# A nanobody against a DUF6197 family protein from Mycobacteroides chelonae

Target sequence: MSEKTVVEILEGGLDYLRKNGWRRGDFGYENPGDTCKAFALGAIYAAGEVPAGNFWGSPINIRSAVHCLNDELPSNAHGSVTYFNDAIAKRRRDVERVFARAIKKAKLDAAESATQTVEAA

Starting nanobody: QVQLVETGGGLVQAGGSLRLSCVASGGTSSINAVGWFRQAPGKERDFVAGIFWRTGLTYYQDSVKGRFTISRDNAKNTVYLQMNSLKPEDTAVYYCKADVLDTSRPGRWLDVWGRGTLVTVSS

Backbone model:
């Protein structure tokens, strides 16, 4: 089976939050098939259809999706989406906006890579 | 650039305990996560336990849950791995690894490894 792309994972995470709800604290989500409220990182694991887990135990595209979120955080989050989710975000919309920025950036990066590949070929 | 140094490895009897330390230096505010990995002879390097630097949220490989505890001391920029109830199959070189943002270019993330520390568990 083909792996989900970074864009698909980010979009799926946003959709998961919209469908199932947002929370603070632990992941909320643990295993494929769960539909409970999740914090931002739990939603990413849910979208990837993998168990909630450590950063490096995740497939590369899930790790890249986490980095995309980390890159779109305000400076007071210090590059940590888990910290942003639990200590800074006040409403689900705050987390959704980070997802939206990450999706936009990931789409631009994907389009840029495709252009570079064509030019090199 | 972040650098990692492991200490605390050694020889211990089955059932015993060891505490590994991973000291981080350089740009430690750019660390997202720190993990412990181990590599037994002839095997791939496997994840053991991880901790998110800012929140302290932890995660464990199933085979070490209840026996190993990862923790951090931010004042010392140190991550610990407390290993209890050690078994011969825990014998490996233990490495710490950090997921680090390259401060020279936003959005560039790097893996940083320590040099490893040998843990030998005798039966």
């Amino acid at each position: 089976m083909s792996e989900k792309t970074v864009v698909e994972i980010l979009e799926g995470g946003l959709d998961y939050l919209r469908k199932n709800g947002w929370r603070r604290g632990d992941f909320g989500y643990e295993n494929p098939g769960d539909t409970c409220k999740a914090f931002a990182l739990g939603a990413i694991y849910a979208a990837g259809e993998v168990p909630a887990g450590n950063f490096w135990g995740s497939p590369i595209n899930i790790r890249s999706a986490v980095h995309c979120l980390n890159d779109e955080l305000p400076s007071n989050a210090h590059g940590s989406v888990t910290y942003f989710n639990d200590a800074i975000a006040k409403r689900r919309r705050d987390v959704e906006r980070v997802f939206a920025r990450a999706i936009k950036k990931a789409k631009l990066d994907a389009a840029e890579s495709a252009t570079q590949t064509v030019e090199a070929a | 650039q972040v650098q990692l140094v492991e200490t605390g490895g050694g020889l211990v009897q089955a059932g015993g305990s060891l505490r590994l330390s991973c000291v981080a230096s350089g740009g430690t505010s750019s660390i997202n996560a720190v993990g412990w990995f181990r590599q037994a002879p002839g095997k791939e390097r496997d994840f053991v336990a991880g901790i998110f630097w800012r929140t302290g949220l932890t995660y464990y490989q199933d085979s070490v849950k209840g026996r190993f505890t990862i923790s951090r001391d931010n004042a010392k920029n140190t991550v610990y791995l407390q290993m209890n109830s050690l078994k011969p199959e825990d014998t490996a070189v233990y490495y710490c690894k950090a997921d680090v943002l390259d401060t020279s270019r936003p959005g560039r993330w790097l893996d940083v490894w320590g040099r490893g520390t040998l843990v030998t568990v005798s039966s």

The starting nanobody covered target helix residues including His67, Asn70 and Tyr83, along with loop residues including Phe55 and Trp56. Its CDR2 lay against Phe39, Leu41, Thr82 and Tyr83 of the target, CDR3 reached His67, and CDR1, CDR3 and the framework all met Trp56.

Every structure and binding effect described here was computed, not measured. Residues are numbered sequentially along each chain, without an antibody numbering scheme. Each step mutated the incumbent, the best nanobody so far, and was compared with it.

## 1. Lys97Tyr/Asp99Ser

This CDR3 pair ranked lower than the starting design. Binder Lys97 had rested against target Trp56, while Asp99 had touched target Phe55 and Trp56 and hydrogen-bonded to His67. The variant could not be placed reliably, so its own contacts were unknown.

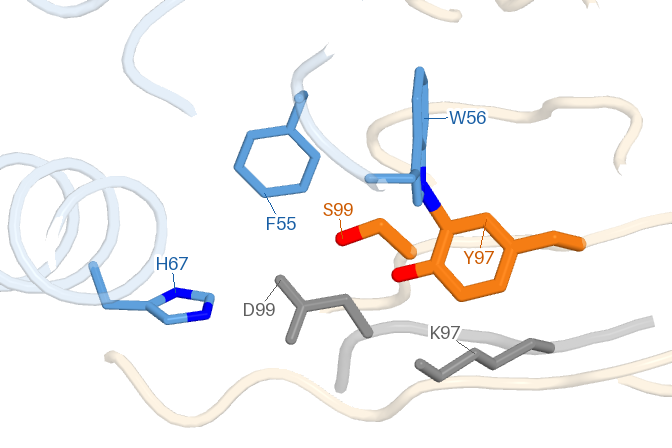
Lys97Tyr/Asp99Ser near target Phe55, Trp56 and His67, with old side chains gray, new ones orange and target residues blue. Each close-up shows one of several predicted models, with close polar atoms joined by dashes; a bond that most other predictions lack is treated as absent in the text.

## 2. Lys97Arg/Asp99Thr

Predicted affinity was lower with these mutations, and again no dependable pose emerged. Arginine preserved the positive charge at binder position 97, which cast suspicion on the loss of the Asp99 carboxylate, though the pair could not separate the two effects.

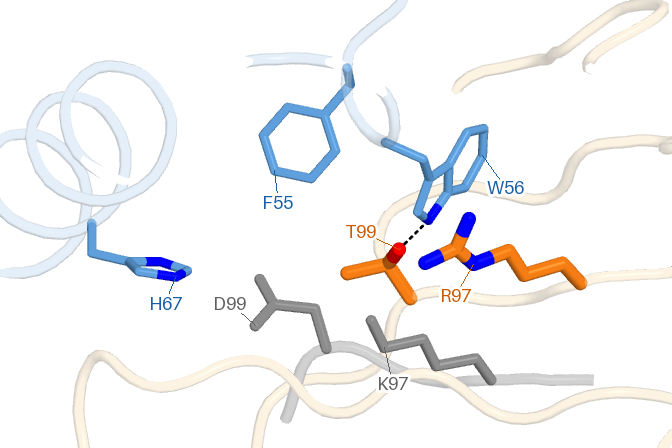
Lys97Arg/Asp99Thr beside target Phe55, Trp56 and His67.

## 3. Asn32Tyr/Lys97Phe

The combination was predicted to be tolerated, without displacing the incumbent. In CDR1, Asn32 had only grazed the target, whereas the larger Tyr32 lay against its Phe55 and His67. Binder Phe97 kept the contact with target Trp56. The pose shifted, however, and contacts lost at target Phe27 and Ser80 may have offset the gains.

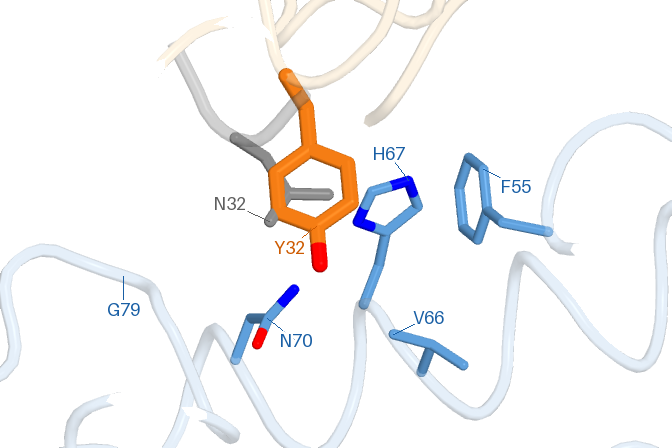
Asn32Tyr with target Phe55, Val66, His67, Asn70 and Gly79.

## 4. Asp99Tyr

On its own, this mutation was predicted to destabilize the complex, and it left the pose uncertain. An aromatic ring might seem suited to target Phe55 and Trp56, but the result suggested that this spot preferred a compact, acidic group able to hydrogen-bond to target His67.

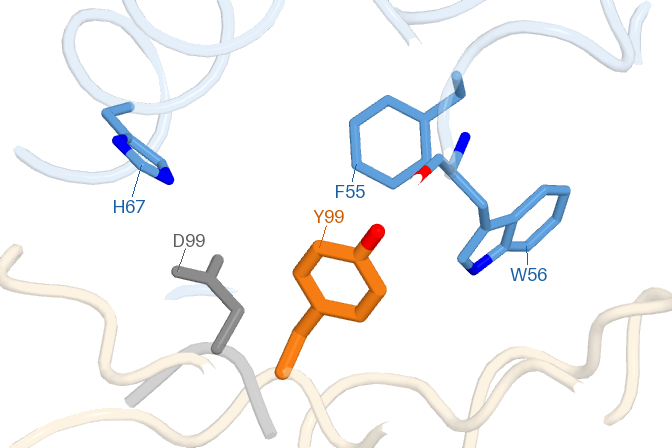
Asp99Tyr next to target Phe55, Trp56 and His67.

## 5. Gly35Val/Asp99His

This variant ranked far lower and had no trustworthy placement. Binder Gly35, in CDR1, had sat at the edge of target Trp56, where a branched valine may have lacked room. Histidine also removed the acid at position 99, so either mutation could have been responsible.

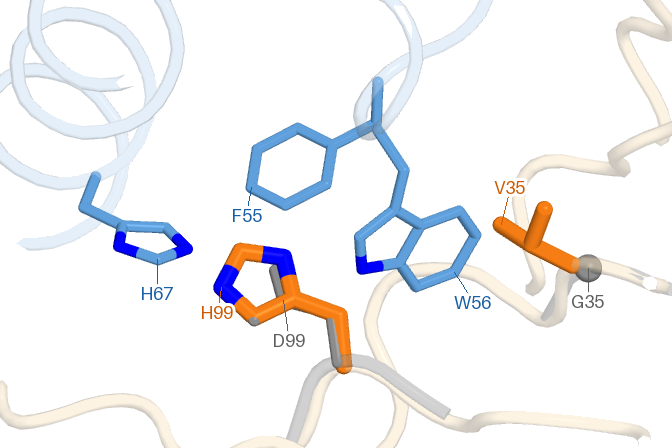
Gly35Val/Asp99His laid onto the earlier pose, with target Phe55, Trp56 and His67.

## 6. Thr55His

Predicted affinity was far higher, and this design became the incumbent. In CDR2, Thr55 had contacted target Thr82 and Tyr83. Histidine kept both and added a hydrogen bond to target Asp86, plausibly because its longer side chain brought a ring nitrogen within reach of the carboxylate. Elsewhere, binder Asp111 gained a hydrogen bond to target Trp56.

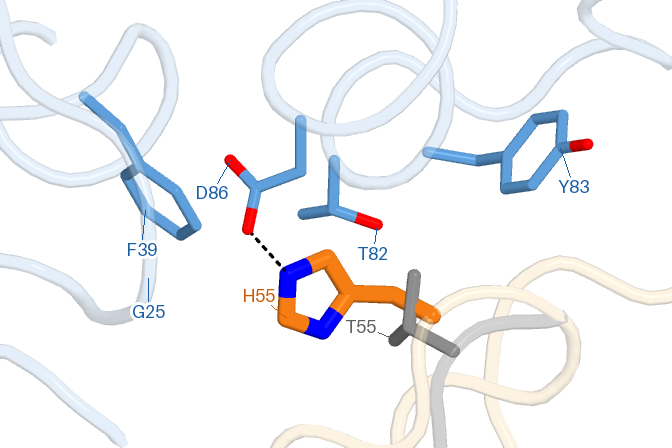
Thr55His among target Phe39, Thr82, Tyr83 and Asp86.

## 7. Arg54Lys/Leu57Ile

These conservative CDR2 mutations were predicted to be severely damaging. Arg54 had lain against target His78 and Tyr83, but lysine held no lasting contact. Leu57 had covered target Asp26, Phe27 and Phe39, whereas isoleucine merely brushed Ser80. The pose moved, pulling binder Phe52 away from target Leu41 and Thr82. Side-chain shape apparently mattered here, beyond charge or hydrophobicity.

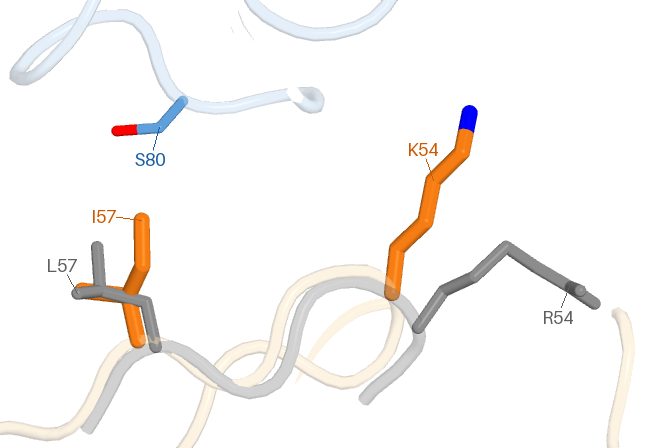
Arg54Lys/Leu57Ile near target Ser80, with the old binder laid onto the new pose.

## 8. Leu57Val/Tyr59Phe

The pair ranked about level with the incumbent and was not kept. The shorter Val57 retained target Asp26 and Phe27 but lost Phe39, which binder His55 picked up. Binder Phe59 added target Phe55 and Trp56 to the tyrosine's contacts with Gly53 and Asn54. Hydrophobic contact seemed to have been redistributed with little net effect.

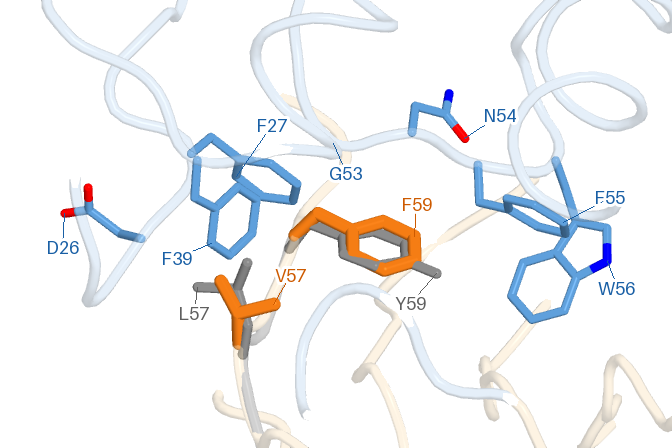
Leu57Val/Tyr59Phe against target Asp26, Phe27, Phe39 and Gly53 through Trp56.

## 9. Arg54Tyr/Gly107Asp

By the model, this variant was more likely to bind, and both mutations were carried forward. Binder Tyr54 met target His78 and Tyr83 as arginine had, perhaps fitting those rings better with a flat, rigid side chain. In CDR3, Gly107 had skimmed target Asp71, and Asp107 made no consistent contact. Tyrosine was thus the more plausible contributor, but it was not tested alone.

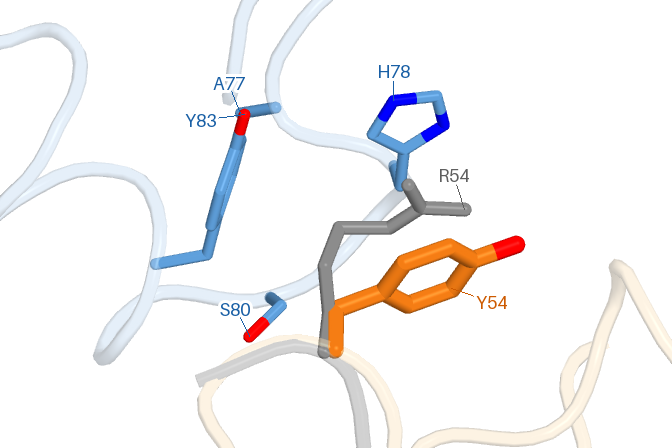
Arg54Tyr alongside target Ala77, His78, Ser80 and Tyr83.

## 10. Leu101Asn/Trp109Phe

These CDR3 mutations were predicted to stabilize the complex, giving a new incumbent. Leu101 had scarcely reached target Asp71, while Asn101 hydrogen-bonded to target His67, Asn70 and the Gly79 backbone, as suits a small amide in a polar patch.

Binder Trp109 had touched target His67 and Asn70 and hydrogen-bonded to Asp71. The smaller Phe109 gave up that bond and settled along the target helix at Ile60, Arg63, Ser64 and His67. Either change, or both, could have produced the gain.

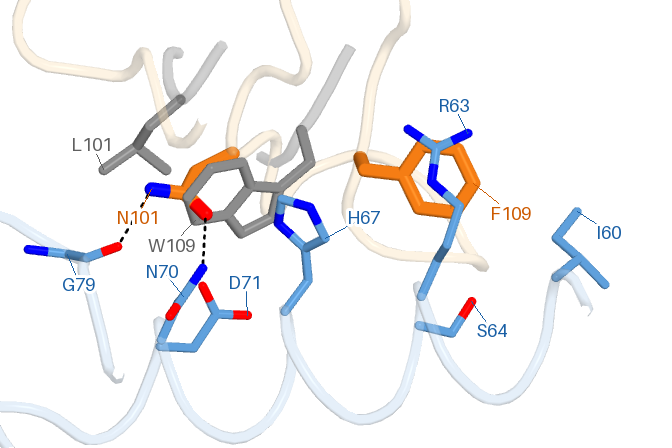
Leu101Asn/Trp109Phe with target Ile60, Arg63, Ser64, His67, Asn70, Asp71 and Gly79.

## 11. Lys97Val

Predicted affinity was essentially unchanged, so lysine stayed. Valine maintained the contact with target Trp56 and removed a positive charge close to target Arg63. That repulsion presumably cost little, and nonpolar contact with the indole seemed sufficient.

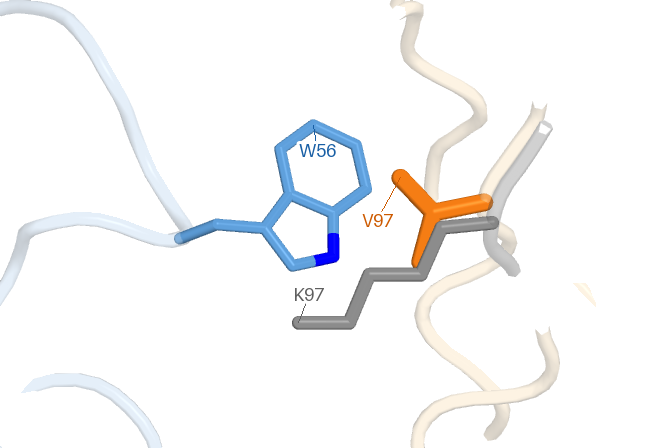
Lys97Val beside target Trp56.

## 12. Asp107Gly

Restoring glycine was predicted to be neutral, and the incumbent remained. Both residues hydrogen-bonded to target Ser64 through their backbone, which required no side chain. Binder Arg105 gained a salt bridge to target Asp109 and a hydrogen bond to Ser113, while binder Arg108 lost target His67 and Cys68, apparently an even trade.

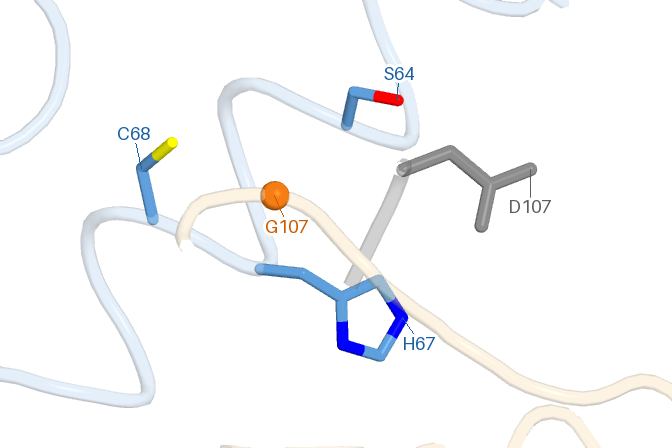
Asp107Gly near target Ser64, His67 and Cys68, with the old binder laid onto the new pose.

## 13. Tyr59Thr/Asp99Tyr

The model found this variant far less likely to bind. In the incumbent, Asp99 formed a salt bridge with target Arg63 in addition to its bond to His67. Tyr99 lost both and only leaned against Arg63. Binder Thr59 hydrogen-bonded to target Trp56 but surrendered the tyrosine's broad coverage of Gly53 through Trp56, and the pose shifted. Step 4 implicated Asp99Tyr, though the threonine may have added to the damage.

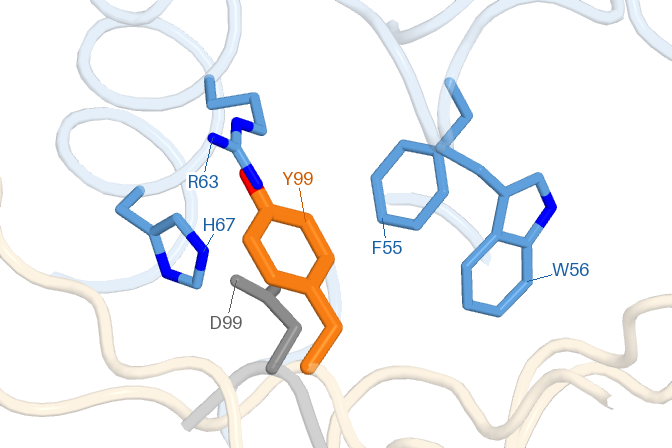
Asp99Tyr amid target Phe55, Trp56, Arg63 and His67.

## 14. Val100Ser/Asp107Gly

This CDR3 pair was predicted to be advantageous and became the incumbent. Ser100, like valine, made only marginal contact with target His67. Gly107 kept the backbone bond to target Ser64, and binder Arg105 again paired with target Asp109. Because Asp107Gly alone had been neutral, the gain appeared to require serine, possibly in concert with glycine. The direct contacts did not explain it.

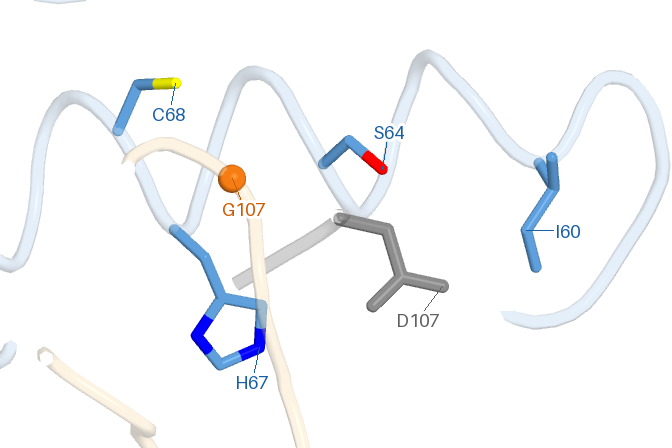
Asp107Gly next to target Ile60, Ser64, His67 and Cys68.

## 15. Asn32Tyr/Leu57His

The variant ranked lower and was set aside. Binder Tyr32 spread across target Phe55, Val66, His67, Asn70 and Ser80, but both its own position and binder Asn101 lost their hydrogen bonds to Asn70. Binder His57 touched target Phe27 in place of leucine's Asp26 and Phe39. The wider aromatic contact seemed not to repay these losses, though neither mutation was isolated.

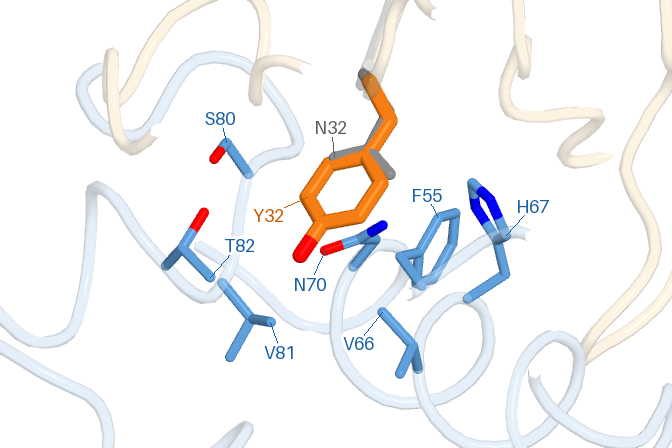
Asn32Tyr with target Phe55, Val66, His67, Asn70 and Ser80.

## The final design and what the target wants

The best design came from step 14 and carried Arg54Tyr/Thr55His/Val100Ser/Leu101Asn/Trp109Phe. It ranked far higher than the start, and its interface was predicted with confidence.

Final nanobody: QVQLVETGGGLVQAGGSLRLSCVASGGTSSINAVGWFRQAPGKERDFVAGIFWYHGLTYYQDSVKGRFTISRDNAKNTVYLQMNSLKPEDTAVYYCKADSNDTSRPGRFLDVWGRGTLVTVSS

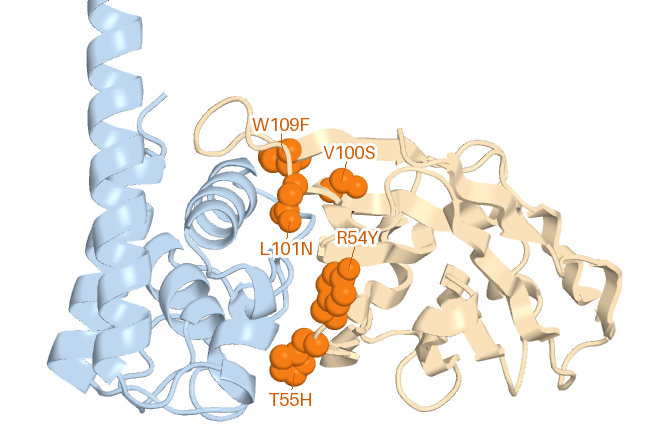
The whole final complex, with the target pale blue, the binder pale orange and side chains that differ from the start as orange spheres.

The predictions favored histidine at binder position 55, reaching target Asp86, and aspartate at 99, bridging target Arg63 and His67. These had the clearest support, since both positions were tested by single mutations.

Paired mutations supported binder Tyr54 against target His78 and Tyr83, Asn101 bonding to target His67 and Asn70, Phe109 along the helix near target Ile60, and serine at binder position 100. Binder aromatics at 37, 47, 52 and 59 covered target Phe55 and Trp56, while binder positions 97 and 107 allowed some latitude.

The predictions argued most consistently against replacing Asp99, as every variant lacking it ranked lower. They also disfavored Arg54Lys/Leu57Ile and Asn32Tyr/Leu57His, cautioning against swaps that disturb the fit of CDR2 or trade the hydrogen bonds to target Asn70 for bulk.